The target is agmatine deiminase from Bacteroidales.

Target sequence: MITEQDKNKVYFSNLLALSYPSIWKEICEVLAKYNYTAGKLTYTKDYWCRDFMPVQVGSDEFVQFRYDPDYLADLRKYKTNPDDTLKHFTDFDMKVAKSNLAVDGGNMVACRNCKGETWVVMTDKVFAENQEYSKDDVITILEAKLKAKIILLPWAGSYEDKCGHTDGIVNFIDGKSDKPSVMAYYPLYRKEIANKMRKRLDAVFDVHELSFTKDEENNWAYVNLLRTKDFIIVPGLGTDSDHEAMEQIALLYPDYREHIHQVNIAPIVEEYGGAFNCLTWAVKI

Starting minibinder: MSEEEEEERDEREFRRFVREIEEALERGDPEEARAILQRLIRRFRRKGRYTRRIAALSPFIAQQ

The two are predicted to dock like this:
């Protein structure tokens, strides 16, 4: 699975521009500074193209997992069918390998080191999503498809964390050494869950925990940023935490220095529970 | 109230909102469906378990 700093094209569900025209305009203005044109995906039914679009594992190699989120089980007519989007997508050629595993793209965070060794961080909700498979089989298939070692974080359970998505917990910073650096945010989880997350991440990564004067309900969104080769867009929540997030991220991503932007997406985060990583399908073309 | 009782009440209320939205659309009243959706969003705004289910409804209703 390729990492976000190599990606140079960003796609959104076409519904985002329709539902949030002012936010869309701000996003497009940031992208234009880097000569990016925001891509639009058609035949979508929701905003969460990170979750339903295939994940890139090589220059033209992609893996399409089954998009079958349990939280939409009784709302199937409102669920995006990725096949409809893909058959109308003509911007570039993809070699797509399908998998029967149910995996949301937001539960896959790719990290790599200076030697090109790659890890994908996931919550163990993936086992609950694939009970027809043994745990060993799930891991074997994932490691083969993603060309990476799987690092599992504990899932807090459906009552506390329905989605179980890792892209709200951890994000890759850089792989300039053998031990990749990541940022993480988990103080709003129960202490035993947060301690297990920290222990698992510390065993593999150089972990930089985000901290705030106030641990507000949606501060996980700052981890869920958009990153490409050329820029970062950090979610803005309209709170004092916005400033604290920008300061910490600027220190953690020094190669992006003047190329770190913030766009207020509080309505999307508050109402729909997703931020920039969730809203985007980023690729290297 | 126990976590189970709260979850059962929340599920009943959510299903009621979805039913009311679908009934308004069947009557050919997309404006009422959108108004019901806004009440649903406000009711569940701080219930992260429901946000993605609400997000799936919003674009569909806006297109009606």
């Amino acid at each position: 699975m390729i990492t976000e700093q190599d990606k140079n094209k960003v796609y959104f569900s076409n519904l985002l521009a329709l539902s949030y025209p002012s936010i869309w305009k701000e996003i497009c203005e940031v992208l234009a500074k880097y000569n990016y044109t925001a891509g639009k995906l058609t035949y979508t039914k929701d905003y969460w193209c990170r979750d339903f679009m295939p994940v890139q594992v090589g220059s033209d190699e992609f893996v399409q997992f089954r998009y079958d989120p349990d939280y939409l089980a009784d709302l199937r007519k409102y669920k995006t069918n990725p096949d409809d989007t893909l058959k109308h997508f003509t911007d570039f050629d993809m070699k797509v390998a399908k998998s029967n595993l149910a995996v949301d793209g937001g539960n896959m965070v790719a990290c790599r080191n200076c030697k090109g060794e790659t890890w994908v961080v996931m919550t163990d909700k993936v086992f609950a999503e694939n009970q027809e498979y043994s745990k060993d089989d799930v891991i074997t298939i994932l490691e083969a498809k993603l060309k990476a070692k799987i690092i599992l974080l504990p899932w807090a359970g459906s009552y506390e964390d329905k989605c179980g998505h890792t892209d709200g917990i951890v994000n890759f910073i850089d792989g300039k050494s053998d031990k990749p650096s990541v940022m993480a945010y988990y103080p709003l989880y129960r202490k035993e869950i947060a301690n297990k997350m920290r222990k698992r991440l510390d065993a593999v990564f150089d972990v930089h925990e985000l901290s705030f004067t106030k641990d507000e309900e949606n501060n996980w969104a700052y981890v869920n940023l958009l990153r490409t080769k050329d820029f970062i867009i950090v979610p803005g929540l309209g709170t004092d935490s916005d400033h604290e997030a920008m300061e910490q991220i600027a220190l953690l991503y020094p190669d992006y220095r003047e190329h770190i932007h913030q766009v207020n997406i509080a309505p999307i985060v508050e109402e729909y529970g997703g931020a920039f990583n969730c809203l985007t399908w980023a690729v290297k073309i | 109230m126990s976590e189970e009782e709260e979850e059962e009440r929340d599920e009943r209320e959510f299903r009621r909102f979805v039913r009311e939205i679908e009934e308004a659309l069947e009557r050919g009243d997309p404006e009422e469906a959108r108004a019901i959706l806004q009440r649903l969003i406000r009711r569940f705004r701080r219930k992260g378990r429901y946000t993605r289910r609400i997000a799936a409804l919003s674009p569909f209703i806006a297109q009606q």

All structures and outcomes here are computed predictions rather than measurements, and real binding may differ.

Round 1 makes Arg45→Ala in a binder loop, where the arginine only grazes the target's Glu270 and Glu271. The substitution is predicted to weaken binding greatly, and the starting design remains the parent. The variant has no reliable placement on the target. Such faint contacts hardly explain the loss, though a positive charge near these acidic residues may matter.

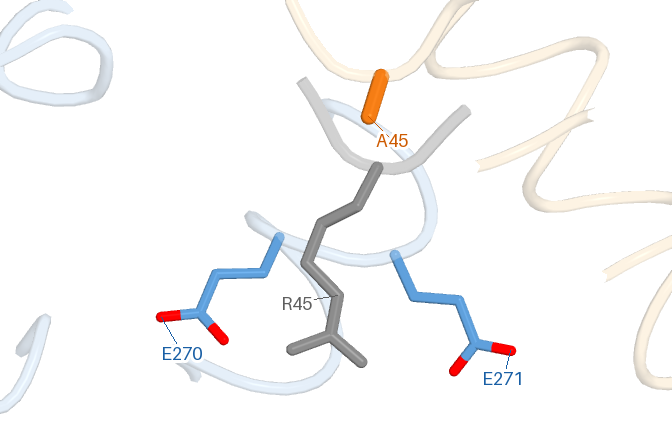
Arg45→Ala beside target Glu270 and Glu271, with the old side chain in gray, the new one in orange and target residues in blue. Each close-up shows one of several predicted models, with close polar atoms joined by dashes; a bond that most other predictions lack is treated as absent in the text.

Round 2 tries Arg52→Gln in the binder's helix 3. This arginine lies against the target's Trp48, Tyr71 and Cys163, forms a salt bridge with Asp51 and hydrogen-bonds to the Tyr272 backbone. In silico the variant badly underperforms the parent and is dropped. No convincing complex emerges, probably because the shorter, neutral glutamine cannot replace the ion pair.

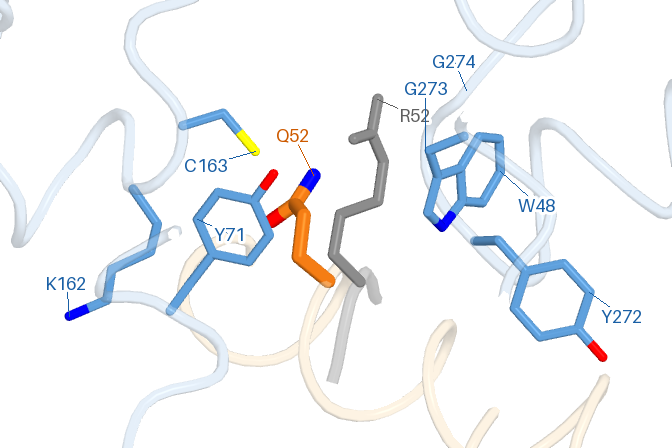
Arg52→Gln among target residues including Trp48, Tyr71, Cys163 and Tyr272.

In round 3, Glu3→Leu/Arg46→Lys changes a helix 1 residue resting on target Tyr159 and a loop residue just within reach of target Glu217. Predicted binding is essentially unchanged, so the parent stays. Both replacements keep the old contacts, suggesting that the Tyr159 contact does not need a charge at position 3.

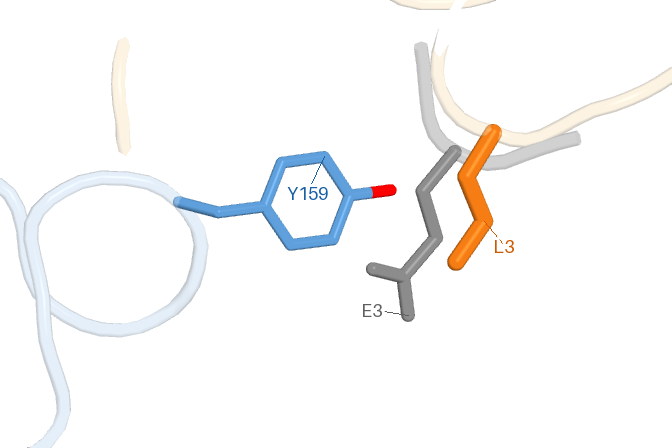
Glu3→Leu next to target Tyr159.

Round 4 returns to helix 3 with Arg53→Leu. The arginine hydrogen-bonds to the backbone of target Tyr71, leans on Tyr71 and Leu75, and pairs with Asp74. A large weakening of binding is predicted, and the substitution is discarded. The binder can no longer be positioned with confidence. Leucine could supply nonpolar surface, so the likely loss is arginine's reach and polar bonding.

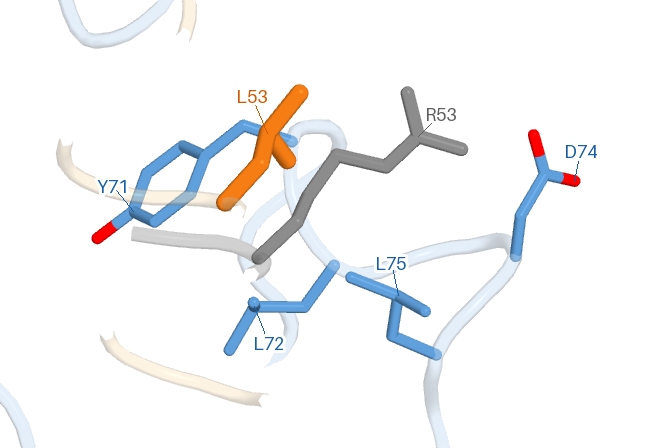
Arg53→Leu with target Tyr71, Leu72, Asp74 and Leu75.

Round 5 combines Arg45→Lys/Ala55→Ser. Arg45 skims target Glu270 and Glu271, while Ala55, on helix 3, sits against target Trp48 and Tyr272. The pair outperforms the parent in silico and is carried forward. Lys45 makes a salt bridge with Glu270, and Ser55 keeps alanine's packing while adding a hydrogen bond to Trp48. Either could account for the gain, since neither is tested alone.

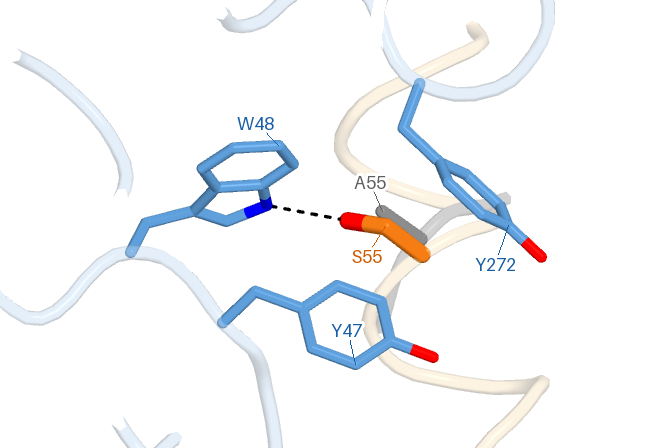
Ala55→Ser with target Tyr47, Trp48 and Tyr272.

Arg52→Lys/Gln63→Ser follows in round 6. In this parent, Arg52 has its earlier contacts and also bonds to the backbone of target Gly273; Gln63, near the end of helix 3, brushes target Leu15. The change is predicted to weaken binding and is not kept. Lys52 preserves the packing and the Asp51 salt bridge but loses the backbone hydrogen bonds, and Ser63 makes no lasting contact. Together with round 2, this suggests that position 52 needs arginine's branched hydrogen-bonding head as well as its charge, although Ser63 may contribute.

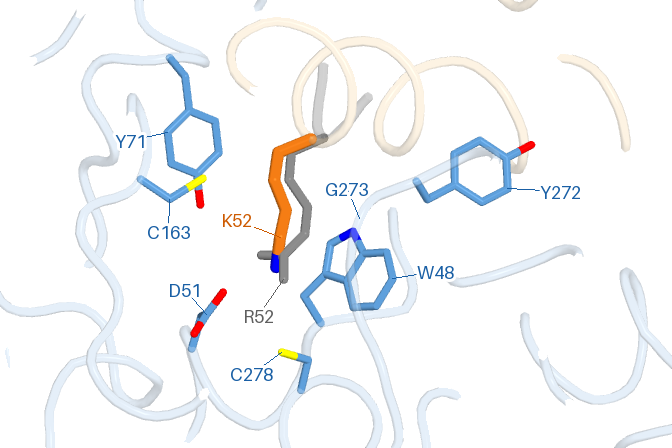
Arg52→Lys among target residues including Trp48, Asp51, Tyr71, Tyr272 and Gly273.

Round 7 tests Arg15→Gln/Arg49→Lys. Arg15, on helix 1, pairs with target Asp74. Arg49, on helix 3, bonds to the target's Ser158 backbone and lies along Tyr159 and the like-charged Lys162. The variant matches the parent in silico and is not adopted. Gln15 hydrogen-bonds to Asp74, Lys49 retains only the Lys162 contact, and the binder's Lys45 settles against target Glu270. The lost interactions seem dispensable or compensated, and the charge mismatch remains.

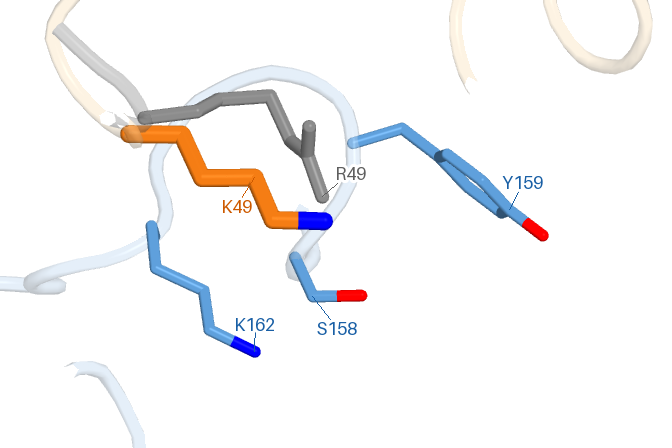
Arg49→Lys near target Ser158, Tyr159 and Lys162.

Round 8 makes Ser58→Ala on helix 3, where the serine both touches and hydrogen-bonds to target Tyr272. This is predicted to strengthen binding, and the variant becomes the parent. Ala58 keeps the packing without the hydrogen bond, and binder Lys45 gains packing against target Glu270. The hydroxyl may not have repaid the cost of shedding its water, and alanine also favors a helix more than serine does.

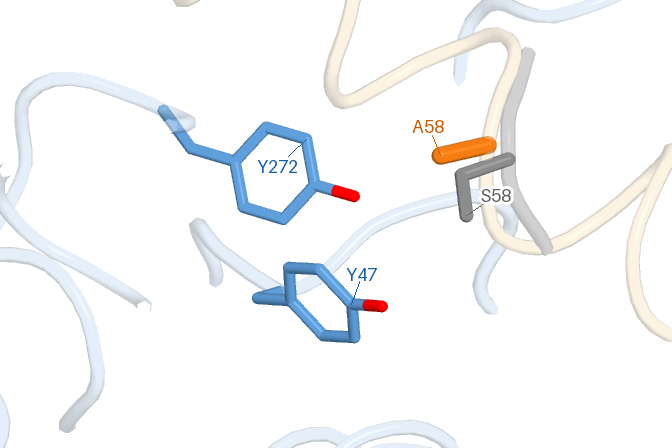
Ser58→Ala with target Tyr47 and Tyr272.

Round 9 brings Glu7→Val/Thr51→Leu. Glu7, on helix 1, rests on target Tyr159; Thr51, on helix 3, contacts target Glu271 and Tyr272 and bonds to the latter's backbone. In silico this design outperforms the parent and replaces it. Val7 stays on Tyr159, while Leu51 gives up the hydrogen bond and extends its packing to target Gly273. Binder Arg52 picks up a bond to the Tyr272 backbone again, and Lys45 loses its packing against Glu270. Better nonpolar coverage is a plausible cause, but the two substitutions cannot be separated.

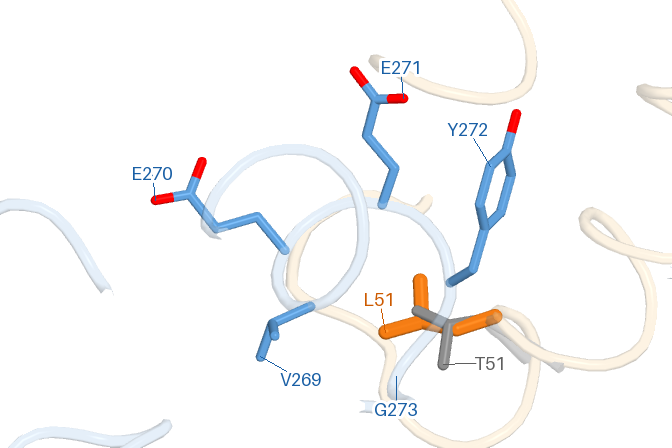
Thr51→Leu beside the target stretch from Val269 to Gly273.

In round 10, Ile54→Gln alters another helix 3 residue lying against target Tyr272. The variant underperforms by a wide margin in silico and is set aside. With no dependable complex to inspect, the likeliest reading is that the tyrosine ring needs a hydrophobic neighbor here and an amide serves poorly.

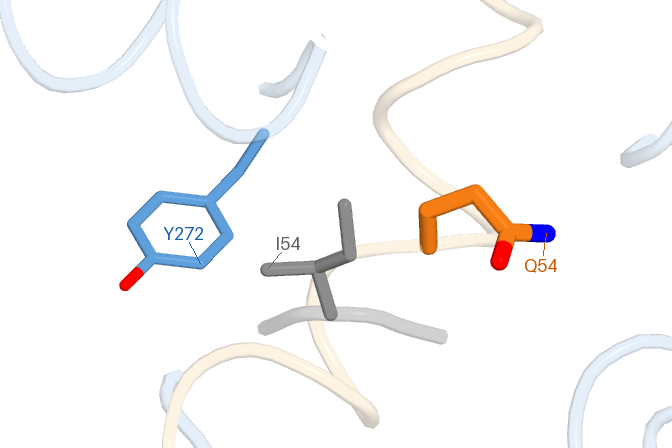
Ile54→Gln next to target Tyr272.

Round 11 tries Phe60→Tyr on helix 3, where the ring meets target Tyr78. Predicted binding holds about level, and phenylalanine stays. Tyr60 keeps that contact and also reaches target Lys77, so the added hydroxyl appears tolerated but of little use.

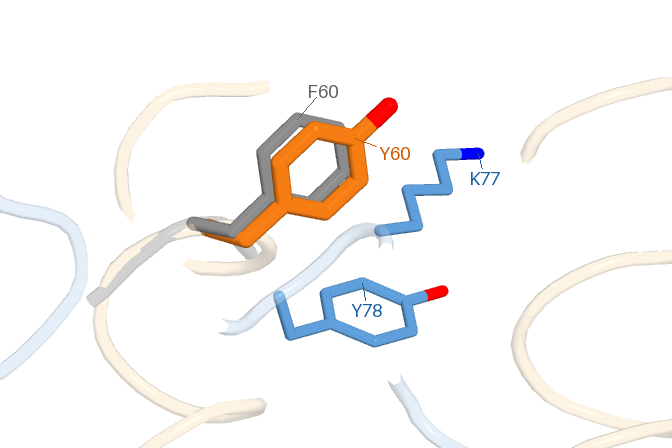
Phe60→Tyr with target Lys77 and Tyr78.

Round 12 makes Pro59→Ala, at a proline within helix 3 that touches target Leu15 and Tyr47. The substitution is predicted to strengthen binding and joins the parent. Ala59 contacts only Tyr47, but its neighbors adjust: binder Ser55 now meets Tyr47 and Gln63 meets Leu15, while Ala56 leaves target Leu72. Proline lacks the backbone NH that a helix uses for hydrogen bonding, so replacing it may let helix 3 sit with less strain.

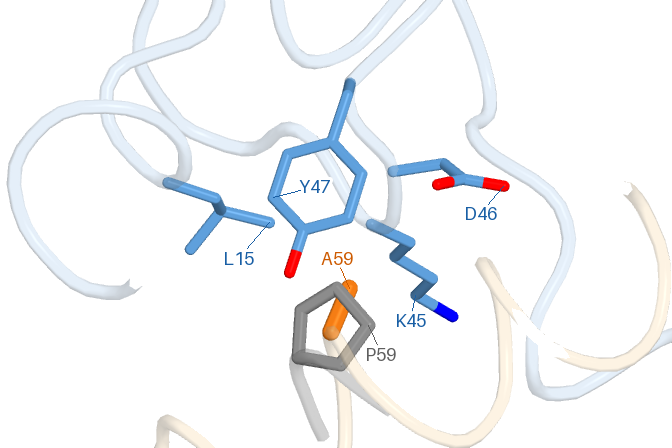
Pro59→Ala with target Leu15, Lys45, Asp46 and Tyr47.

Ile41→Val/Arg46→Gly comes in round 13. Ile41, on helix 2, leans on target Glu271, and Arg46 scarcely reaches target Glu217. The computed result is a tie, leaving the parent in place. Val41 still meets Glu271 and Gly46 stays marginally near Glu217, suggesting that neither larger side chain is needed.

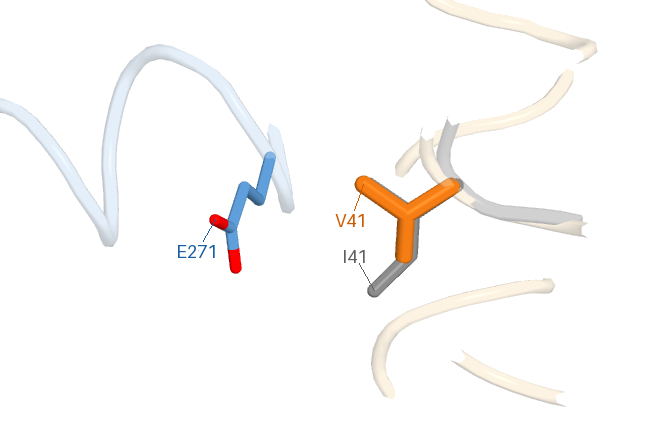
Ile41→Val beside target Glu271.

Round 14 pairs Ile36→Leu/Phe60→His. Ile36, on helix 2, has no persistent contact with the target, whereas Phe60 rests on target Tyr78. Little changes in silico, and neither substitution is retained. Leu36 stays off the interface and His60 keeps the Tyr78 contact. With round 11, this implies that several kinds of ring can serve at position 60.

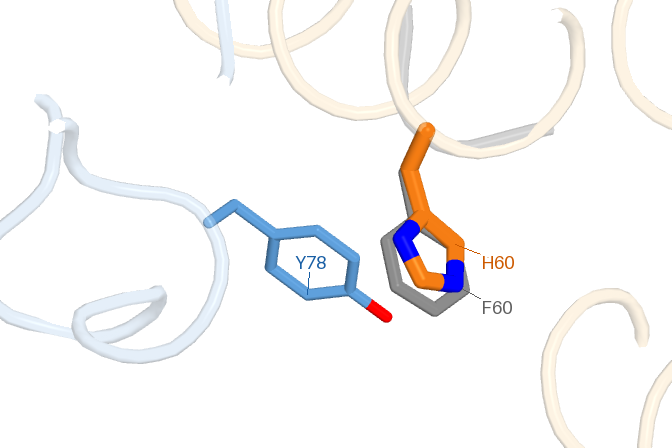
Phe60→His next to target Tyr78.

Round 15 tests Ser2→Thr/Gly48→Arg, near the binder's N terminus and the start of helix 3, where neither residue engages the target consistently. The variant performs on a par with the parent in silico and is not taken up. Thr2 remains uninvolved, Arg48 only skirts target Glu160, Asp161, Leu188 and Glu217, and binder Arg46 gains packing and a salt bridge with Glu217. Ion pairs at the rim of an interface compete with water, which may be why this one adds so little.

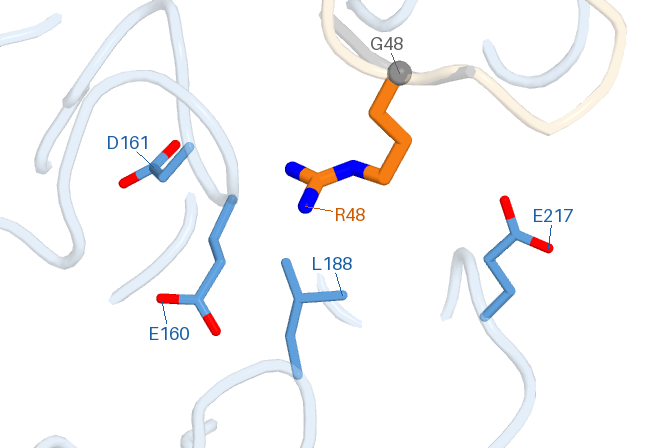
Gly48→Arg with target Glu160, Asp161, Leu188 and Glu217.

Round 16 makes Arg15→Leu, at a helix 1 arginine that in this parent only grazes target Asp74. Binding is predicted to stay much the same, and the parent stands. Leu15 has no regular target partner, while binder Arg46 forms a salt bridge with target Glu217. As in round 7, the charge at position 15 looks optional.

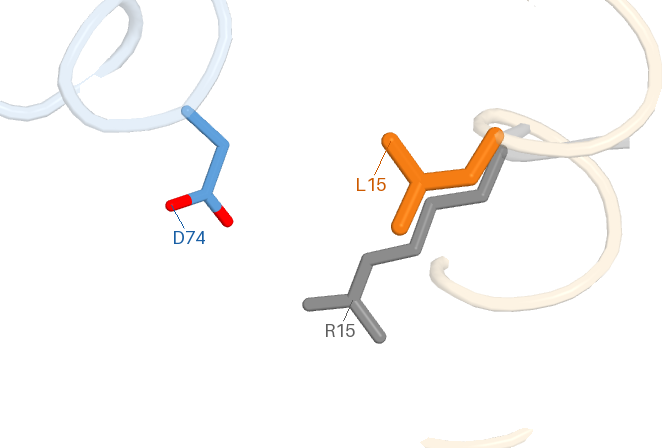
Arg15→Leu near target Asp74.

The best design overall is the one from round 12, which carries Glu7→Val/Arg45→Lys/Thr51→Leu/Ala55→Ser/Ser58→Ala/Pro59→Ala. It far outperforms the starting design in silico, and its interface is predicted with confidence.

Final sequence: MSEEEEVERDEREFRRFVREIEEALERGDPEEARAILQRLIRRFKRKGRYLRRISALAAFIAQQ

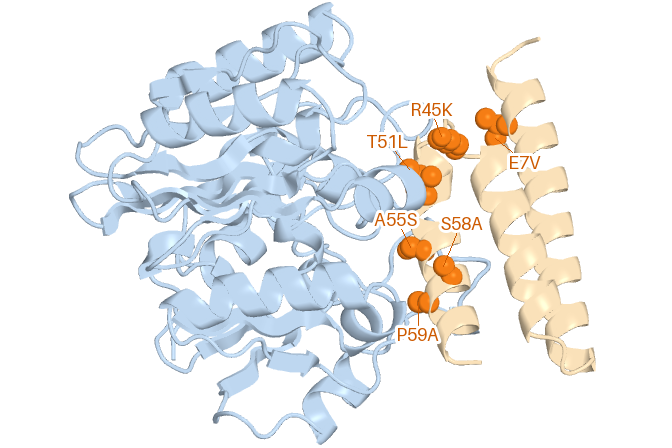
The whole final complex, with the target in pale blue, the binder in pale orange and side chains that differ from the start as orange spheres.

Against this target, the predictions favor a binder anchored by helix 3. They call for arginine at position 52, pairing with target Asp51 and bonding to the Tyr272 and Gly273 backbone, and arginine at 53, reaching the target's Tyr71 backbone. Around target Tyr272 they favor nonpolar side chains: isoleucine at 54, alanine at 58 and possibly leucine at 51, whose gain is shared with valine at 7. Alanine is preferred to proline at 59. Serine at 55, bonding to target Asp46 and Trp48, is favored jointly with lysine at 45, where a positive side chain appears to matter.

Binder helix 1 adds contacts with target Tyr159, Leu75, Lys77 and Tyr78. Binder positions 3, 15, 41, 46, 48 and 49 tolerate the substitutions tried, as does the ring at 60, and extra contacts at the rim bring no clear predicted gain. The changes to avoid are replacing Arg52, probably even with lysine, swapping Arg53 for a nonpolar residue, putting a polar side chain at 54 and trimming position 45 to alanine.